User: What surface does this minibinder cover on Competence protein A from Luteitalea?

Target: MSVFTLTPRQFDIVTRVAKGYTDQQIADQLGISPRTVSNSLARIYDRIGTSGRVNLAVLHATGKLLLRPEV

Starting binder: NIEKKLKKLLESFNLSKEDFEEVLSKAENGEPISPYVYVFLAARLLYGAIRKKKSLKKAKKLAKKYKKLVEPAPENPEVEEMKKFLDEIIR

Predicted complex (target, then binder):
Amino acid sequence: MSVFTLTPRQFDIVTRVAKGYTDQQIADQLGISPRTVSNSLARIYDRIGTSGRVNLAVLHATGKLLLRPEV
Amino acid sequence: NIEKKLKKLLESFNLSKEDFEEVLSKAENGEPISPYVYVFLAARLLYGAIRKKKSLKKAKKLAKKYKKLVEPAPENPEVEEMKKFLDEIIR
């Protein structure tokens, strides 16, 4: 199974998805629109080939989703 | 039909037997788990028992045990819907 590196924005969103937050709750916490959250998740889902939040949460729990290293 | 509903739910997750074994190991070690991880574990245990034509008693006992490991979680209708379905089975 591949390991995926995420941008800081993607990582912030994914960690909150894994904890059970909704798109609206994540948007409120990060100071962004819920549409931005949903669009970011759609891109993550496409890249990973996941079928949703349960898959994403399991990948997070098993260490497959990492924050992109800084230069 | 409970078996069919569990099968459809598990197929929607697109997760492997290896993924299940890995998160099961974490739960057996007493590690805190998210509500989504719990839903996956519970559904897999129950479906496995049904497929093997075994009593659900052991699968229900394990699901109840792992439910206690679930981290505090925000209000989320999607999570609550899945938990309600599973709770009706494990009750």
């Amino acid at each position: 199974m591949s390991v995926f590196t995420l941008t800081p924005r993607q990582f912030d969103i994914v960690t909150r998805v894994a904890k059970g937050y909704t798109d609206q709750q994540i948007a409120d916490q990060l100071g962004i629109s819920p549409r931005t959250v949903s669009n970011s998740l759609a891109r993550i889902y496409d890249r990973i080939g996941t079928s949703g939040r349960v898959n994403l949460a399991v990948l997070h729990a098993t260490g497959k989703l990492l924050l992109r290293p800084e230069v | 039909n409970i078996e069919k509903k569990l099968k459809k739910l598990l197929e929607s997750f697109n997760l492997s037997k290896e993924d299940f074994e890995e998160v099961l190991s974490k739960a057996e070690n007493g590690e805190p788990i998210s509500p989504y991880v719990y839903v996956f574990l519970a559904a897999r245990l129950l479906y496995g028992a049904i497929r093997k034509k075994k009593s659900l008693k052991k699968a229900k006992k394990l699901a109840k045990k792992y439910k206690k490991l679930v981290e505090p979680a925000p209000e989320n209708p999607e999570v609550e819907e899945m938990k309600k379905f599973l709770d009706e089975i494990i009750r």

Expert: It covers a mostly nonpolar helical face formed by target Val54, Ala57 and Val58, and the neighbouring loop from Gly20 to Thr22. Binder Phe13, Leu15, Tyr36, Val37 and Phe40 lie against the helix, while Pro74 and Asn76 meet the loop. All structures and binding outcomes here come from computer prediction, with nothing measured.

User: Each mutant is compared with the parent, the best design so far. What is your best estimate of how p.Phe13Trp/p.Leu15Ile/p.Glu22Lys/p.Tyr36Lys affects binding?

Expert: It weakens binding, by this estimate, and no reliable complex emerges. In the parent, binder Phe13, Leu15 and Tyr36 cover the target helix, and Glu22 forms a salt bridge with target Lys64. Reversing that charge could cause repulsion, though any of the four replacements may be responsible.

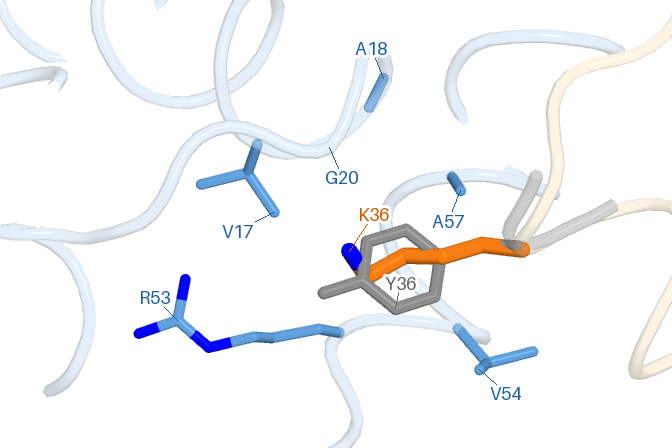
The p.Tyr36Lys site near target Gly20, Arg53, Val54 and Ala57, with the old side chain gray, the new one orange and target residues blue. Dashes in these pictures mark polar contacts in a single prediction; the discussion ignores those that don't recur across predictions.

User: Would p.Phe13Asp/p.Leu15Ala/p.Tyr36Lys/p.Glu75Leu make the binder better?

Expert: Probably not; it looks far worse, with no dependable model of the complex. Binder Phe13 and Leu15 normally shield target Val54 and Val58, which a charged aspartate and a short alanine would do poorly. Glu75 bonds to target Gln25 through its backbone, so its side chain may matter less.

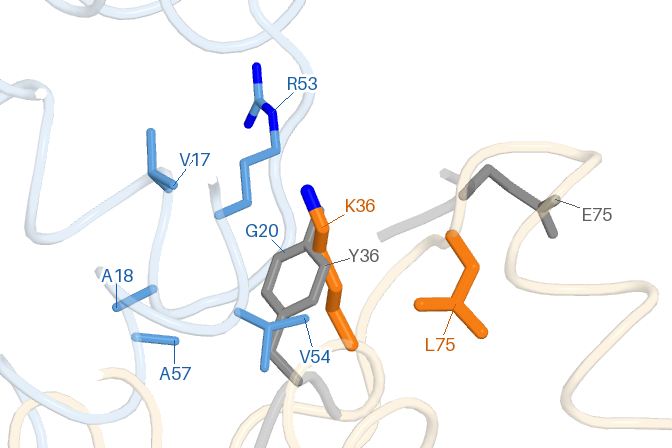
The p.Tyr36Lys/p.Glu75Leu replacements, overlaid on the parent's pose, with target Gly20, Arg53 and Val54.

User: After p.Phe13Asn/p.Leu15Tyr/p.Tyr36Asn/p.Val37Pro, how well does it bind?

Expert: Probably far less well, and its placement is uncertain. Two aromatic contacts give way to small polar side chains. Binder Val37 rests on target Val58 from the third helix, which a proline could also distort.

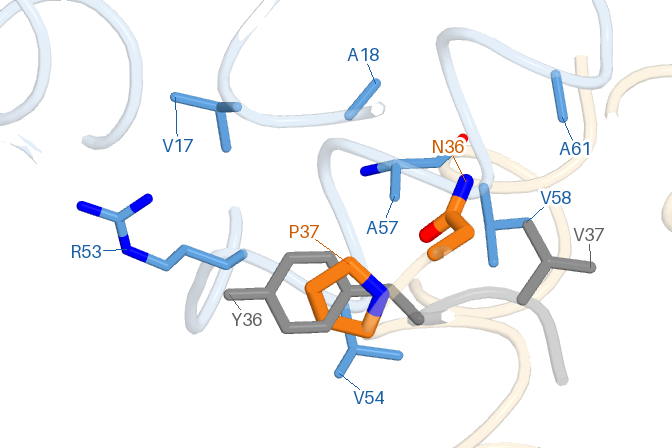
The p.Tyr36Asn/p.Val37Pro replacements, overlaid on the parent's pose, near target Val54, Ala57 and Val58.

User: How would you characterise the impact of p.Asn14Thr/p.Ser34Leu/p.Phe40Asp/p.Asn76Leu on the bound state?

Expert: It is predicted to be greatly destabilised, leaving no clear pose. Binder Ser34 and Asn76 hydrogen-bond to the backbone of target Ala18 and Gly20, respectively, which leucine side chains cannot do. Aspartate at 40 would also put a charge where phenylalanine covers target Val58.

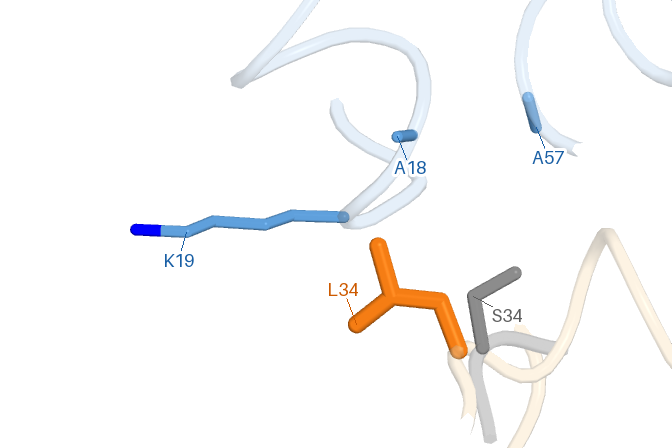
The p.Ser34Leu site beside target Ala18, Lys19 and Ala57.

User: Does p.Phe13Trp/p.Phe40Arg/p.Asn76Arg/p.Glu78Arg strengthen, weaken or preserve binding?

Expert: It weakens it greatly, by this estimate, with no trustworthy pose. Binder Glu78 lies just within reach of target Arg53, so an arginine there may be repelled. Those at 40 and 76 replace a nonpolar contact and a compact hydrogen-bonding group with long, charged chains.

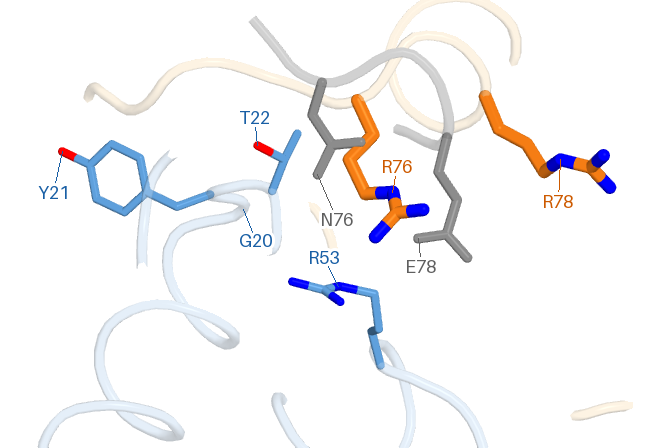
The p.Asn76Arg/p.Glu78Arg replacements near target Gly20, Thr22 and Arg53.

User: Would p.Ser34Thr/p.Tyr36Glu/p.Ala73Leu/p.Pro77Phe be an improvement?

Expert: Probably not; it looks much worse and finds no convincing placement. Binder Ala73 and Pro77 have little or no target contact, whereas Tyr36 spans target Gly20, Arg53, Val54 and Ala57. Losing that ring is a plausible cause, even though glutamate could in principle pair with the arginine.

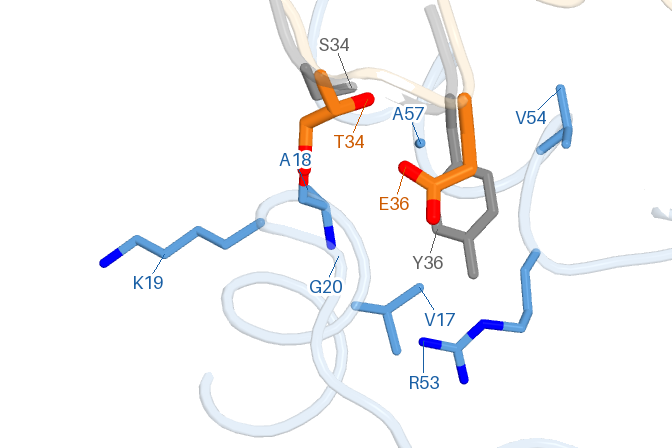
The p.Ser34Thr/p.Tyr36Glu replacements near target Ala18, Gly20, Arg53 and Ala57.

User: How well does it bind after p.Leu15Asn/p.Glu22Asn/p.Tyr36Asp/p.Pro74Val?

Expert: Probably much less well, and the complex is unresolved. Nonpolar surface is removed at binder positions 15 and 36, along with the charge that pairs with target Lys64. Pro74, which sits against target Gly20 and Tyr21, changes too, so the causes cannot be separated.

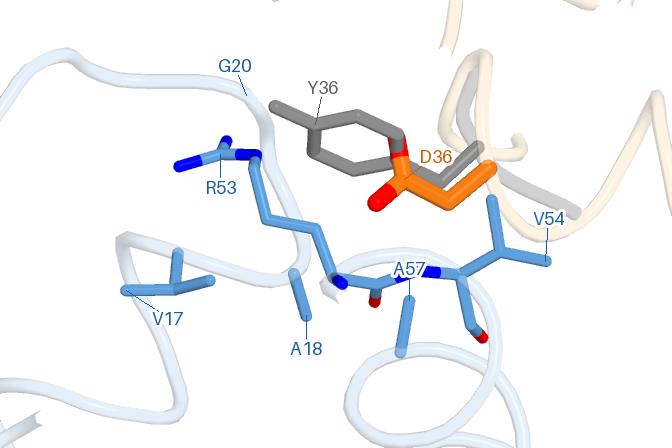
The p.Tyr36Asp site among target Gly20, Arg53, Val54 and Ala57.

User: What does p.Asp19His/p.Tyr36Phe/p.Phe40Met/p.Asn76Leu do to the bound state?

Expert: It is predicted to destabilise it severely, with no reliable pose. Binder positions 36 and 40 stay hydrophobic, but Tyr36 loses its hydroxyl, Asn76 loses its amide, and a ring replaces Asp19 at the edge of target Val58. Shape and polar groups may therefore matter alongside hydrophobicity.

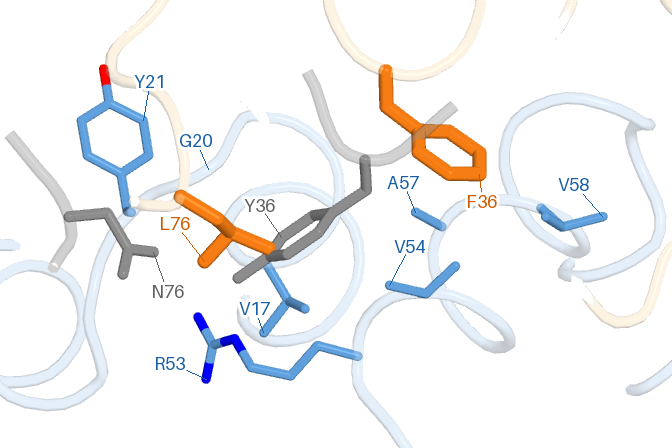
The p.Tyr36Phe/p.Asn76Leu replacements near target Gly20, Tyr21, Arg53 and Val54.

User: What is your estimate for p.Leu9Met/p.Ser16Thr/p.Asp19Asn/p.Ala73Ser?

Expert: Binding strengthens, by this estimate, and this mutant becomes the parent. Binder Asn19 settles against target Val58, which the aspartate only grazed, perhaps because a neutral amide is easier to place beside a nonpolar group. Thr16 brushes target Met1, Ser73 still skims target Lys19, and Met9 has no consistent target contact. None can take the credit alone.

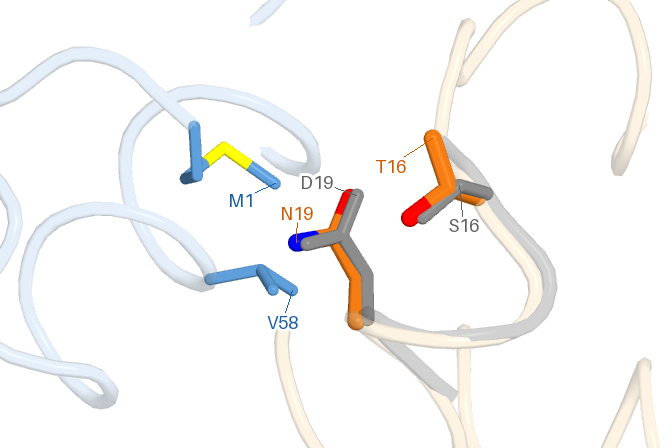
The p.Ser16Thr/p.Asp19Asn replacements with target Met1 and Val58.

User: Would p.Asn14Ser/p.Glu18Ile/p.Pro35Ser/p.Glu78Trp make this parent better?

Expert: Probably not; it looks far worse, without a credible pose. In this parent, binder Asn14 hydrogen-bonds to target Thr50 and Glu78 forms a salt bridge with target Arg53. Serine may be too short for the first, and tryptophan lacks the charge for the second. Glu18 and Pro35 have little or no target contact here.

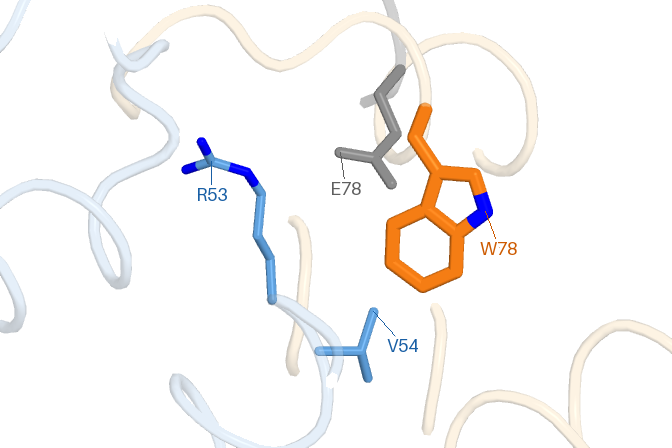
The p.Glu78Trp replacement, overlaid on the parent's pose, beside target Arg53 and Val54.

User: After p.Asn19Trp/p.Ser34Met, how well does it bind?

Expert: Probably far less well, with its position left uncertain. Both replacements enlarge small binder residues that already reach the target, Asn19 at Val58 and Ser34 at the Ala18 backbone. Crowding at either site could explain it.

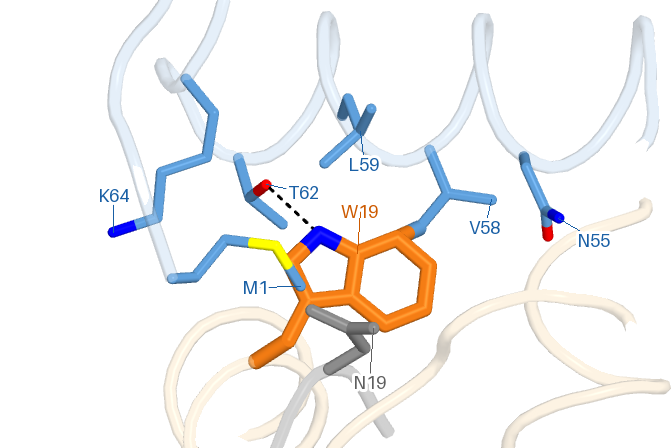
The p.Asn19Trp site near target Val58, Leu59, Thr62 and Lys64.

User: How would you characterise the impact of p.Phe40Gln?

Expert: The modelled bound state is greatly destabilised, and no dependable pose remains. This replacement comes alone, so the loss traces to binder position 40. Phenylalanine lays a broad, rigid, nonpolar face against target Val58, which flexible, polar glutamine presumably cannot reproduce. That also fits the earlier aspartate, arginine and methionine mutants, although each carries other changes.

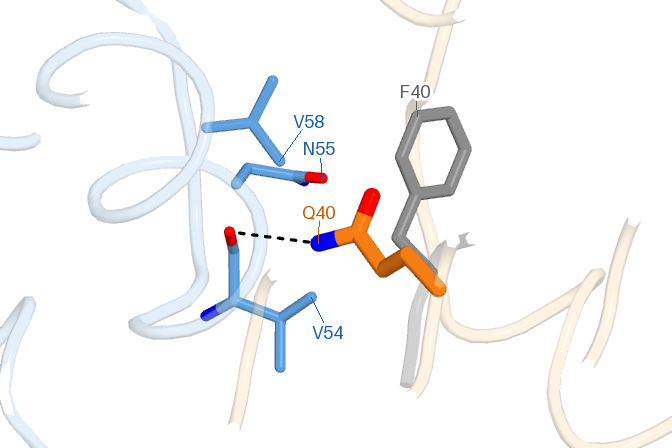
The p.Phe40Gln site facing target Val54, Asn55 and Val58.

User: Does p.Pro74Leu strengthen, weaken or preserve binding?

Expert: It weakens it, by this estimate. Leucine keeps the contact with target Tyr21 but trades Gly20 for Gln25. Binder Glu75 loses its backbone hydrogen bond to target Gln25, Asn76 leaves target Thr22, and Val37 leaves target Ala57. Proline restricts the backbone, so it probably holds this loop in a shape that serves its neighbours.

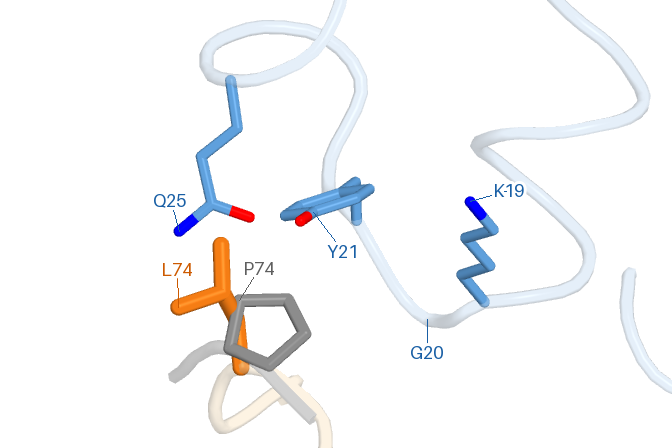
The p.Pro74Leu site beside target Gly20, Tyr21 and Gln25.

User: Would p.Leu15Val make the binder better?

Expert: Probably, yes, and it is carried forward. The shorter side chain still lies against target Asn55 and Val58, and binder Phe40 now reaches target Val54. However, binder Met82 leaves Val54, and the hydrogen bonds from binder Phe13 and Lys26 to target Asn55 and Ala61 disappear. Valine may let the surfaces settle together differently, but the contacts alone do not explain the gain.

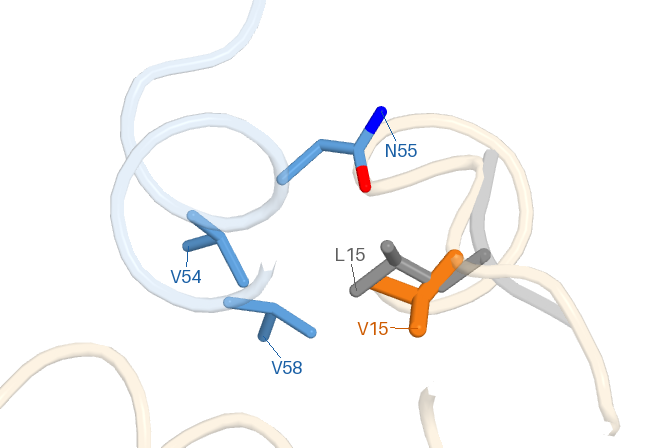
The p.Leu15Val site near target Val54, Asn55 and Val58.

User: How well does it bind after p.Pro35Glu?

Expert: Probably less well than before. In the current parent, Pro35 begins the binder's third helix and rests on target Lys19. Glutamate might seem a natural partner for lysine, but it makes no lasting target contact. Proline's compact ring probably supplies both packing and a well-defined start to the helix.

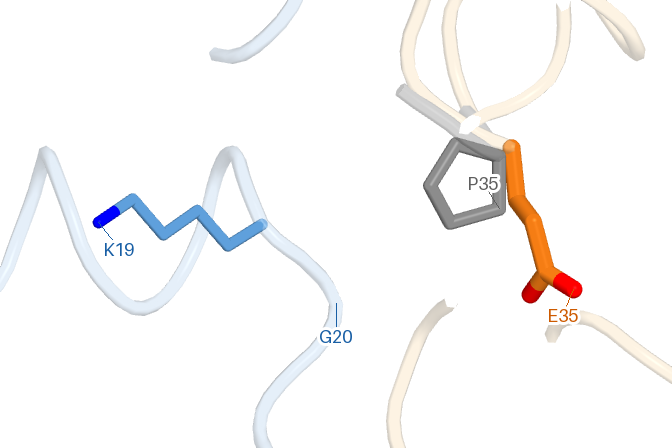
The p.Pro35Glu site beside target Lys19 and Gly20.

User: How does p.Ser25Glu/p.Ser34Gly affect the bound state?

Expert: It is predicted to stabilise it, and both replacements are kept. Binder Gly34 gives up the serine's hydrogen bond and only grazes target Ala18, and Phe40 loses its contact with target Val54. Meanwhile, binder Asn19 gains a hydrogen bond to target Lys64, and Tyr36 gains one to target Arg53. Glycine may let the neighbouring helix adjust, but Glu25 could contribute too, despite having no stable target contact.

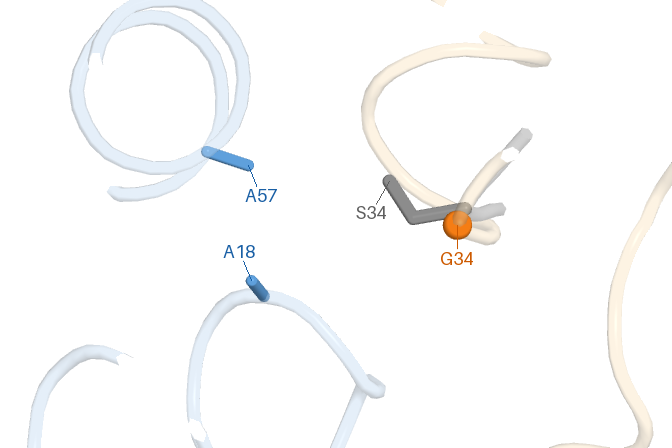
The p.Ser34Gly site near target Ala18 and Ala57.

User: Which design is best overall?

Expert: That last mutant, which has a confidently modelled interface and is predicted to bind far better than the start. It carries p.Leu9Met/p.Leu15Val/p.Ser16Thr/p.Asp19Asn/p.Ser25Glu/p.Ser34Gly/p.Ala73Ser.

Final binder: NIEKKLKKMLESFNVTKENFEEVLEKAENGEPIGPYVYVFLAARLLYGAIRKKKSLKKAKKLAKKYKKLVEPSPENPEVEEMKKFLDEIIR

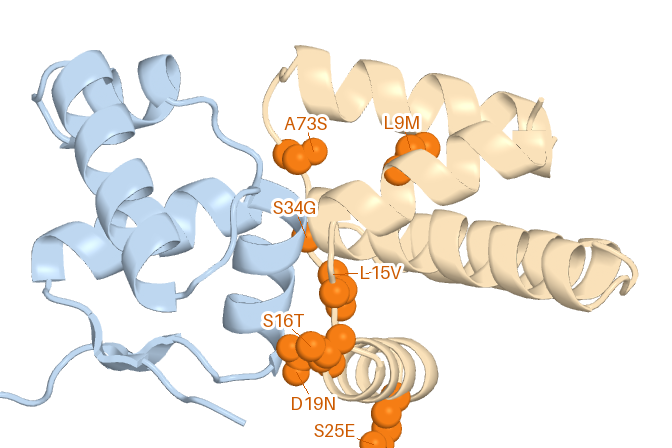
The whole final complex, with the target pale blue, the binder pale orange and side chains that differ from the start as orange spheres.

User: What does this target want from a binder?

Expert: The predictions favour nonpolar cover for target Val54, Ala57 and Val58, supplied by binder Phe13, Val15, Tyr36, Val37 and Phe40. Single replacements support phenylalanine over glutamine at 40, valine over leucine at 15, and proline at 35 and 74, beside target Lys19 to Tyr21. Tyr36 offers both a ring and a hydrogen bond to target Arg53, and every mutant replacing it fares worse, though it is never changed alone.

Around that core, the favoured design places binder Glu22 and Asn19 at target Lys64, Asn76 at the target Gly20 backbone, and the Glu75 backbone at target Gln25. The predictions argue against putting polar or charged groups in place of the nonpolar core and against replacing those two prolines. More tentatively, they discourage bulk at binder positions 19 and 34, and positive charges facing target Arg53 or Lys64.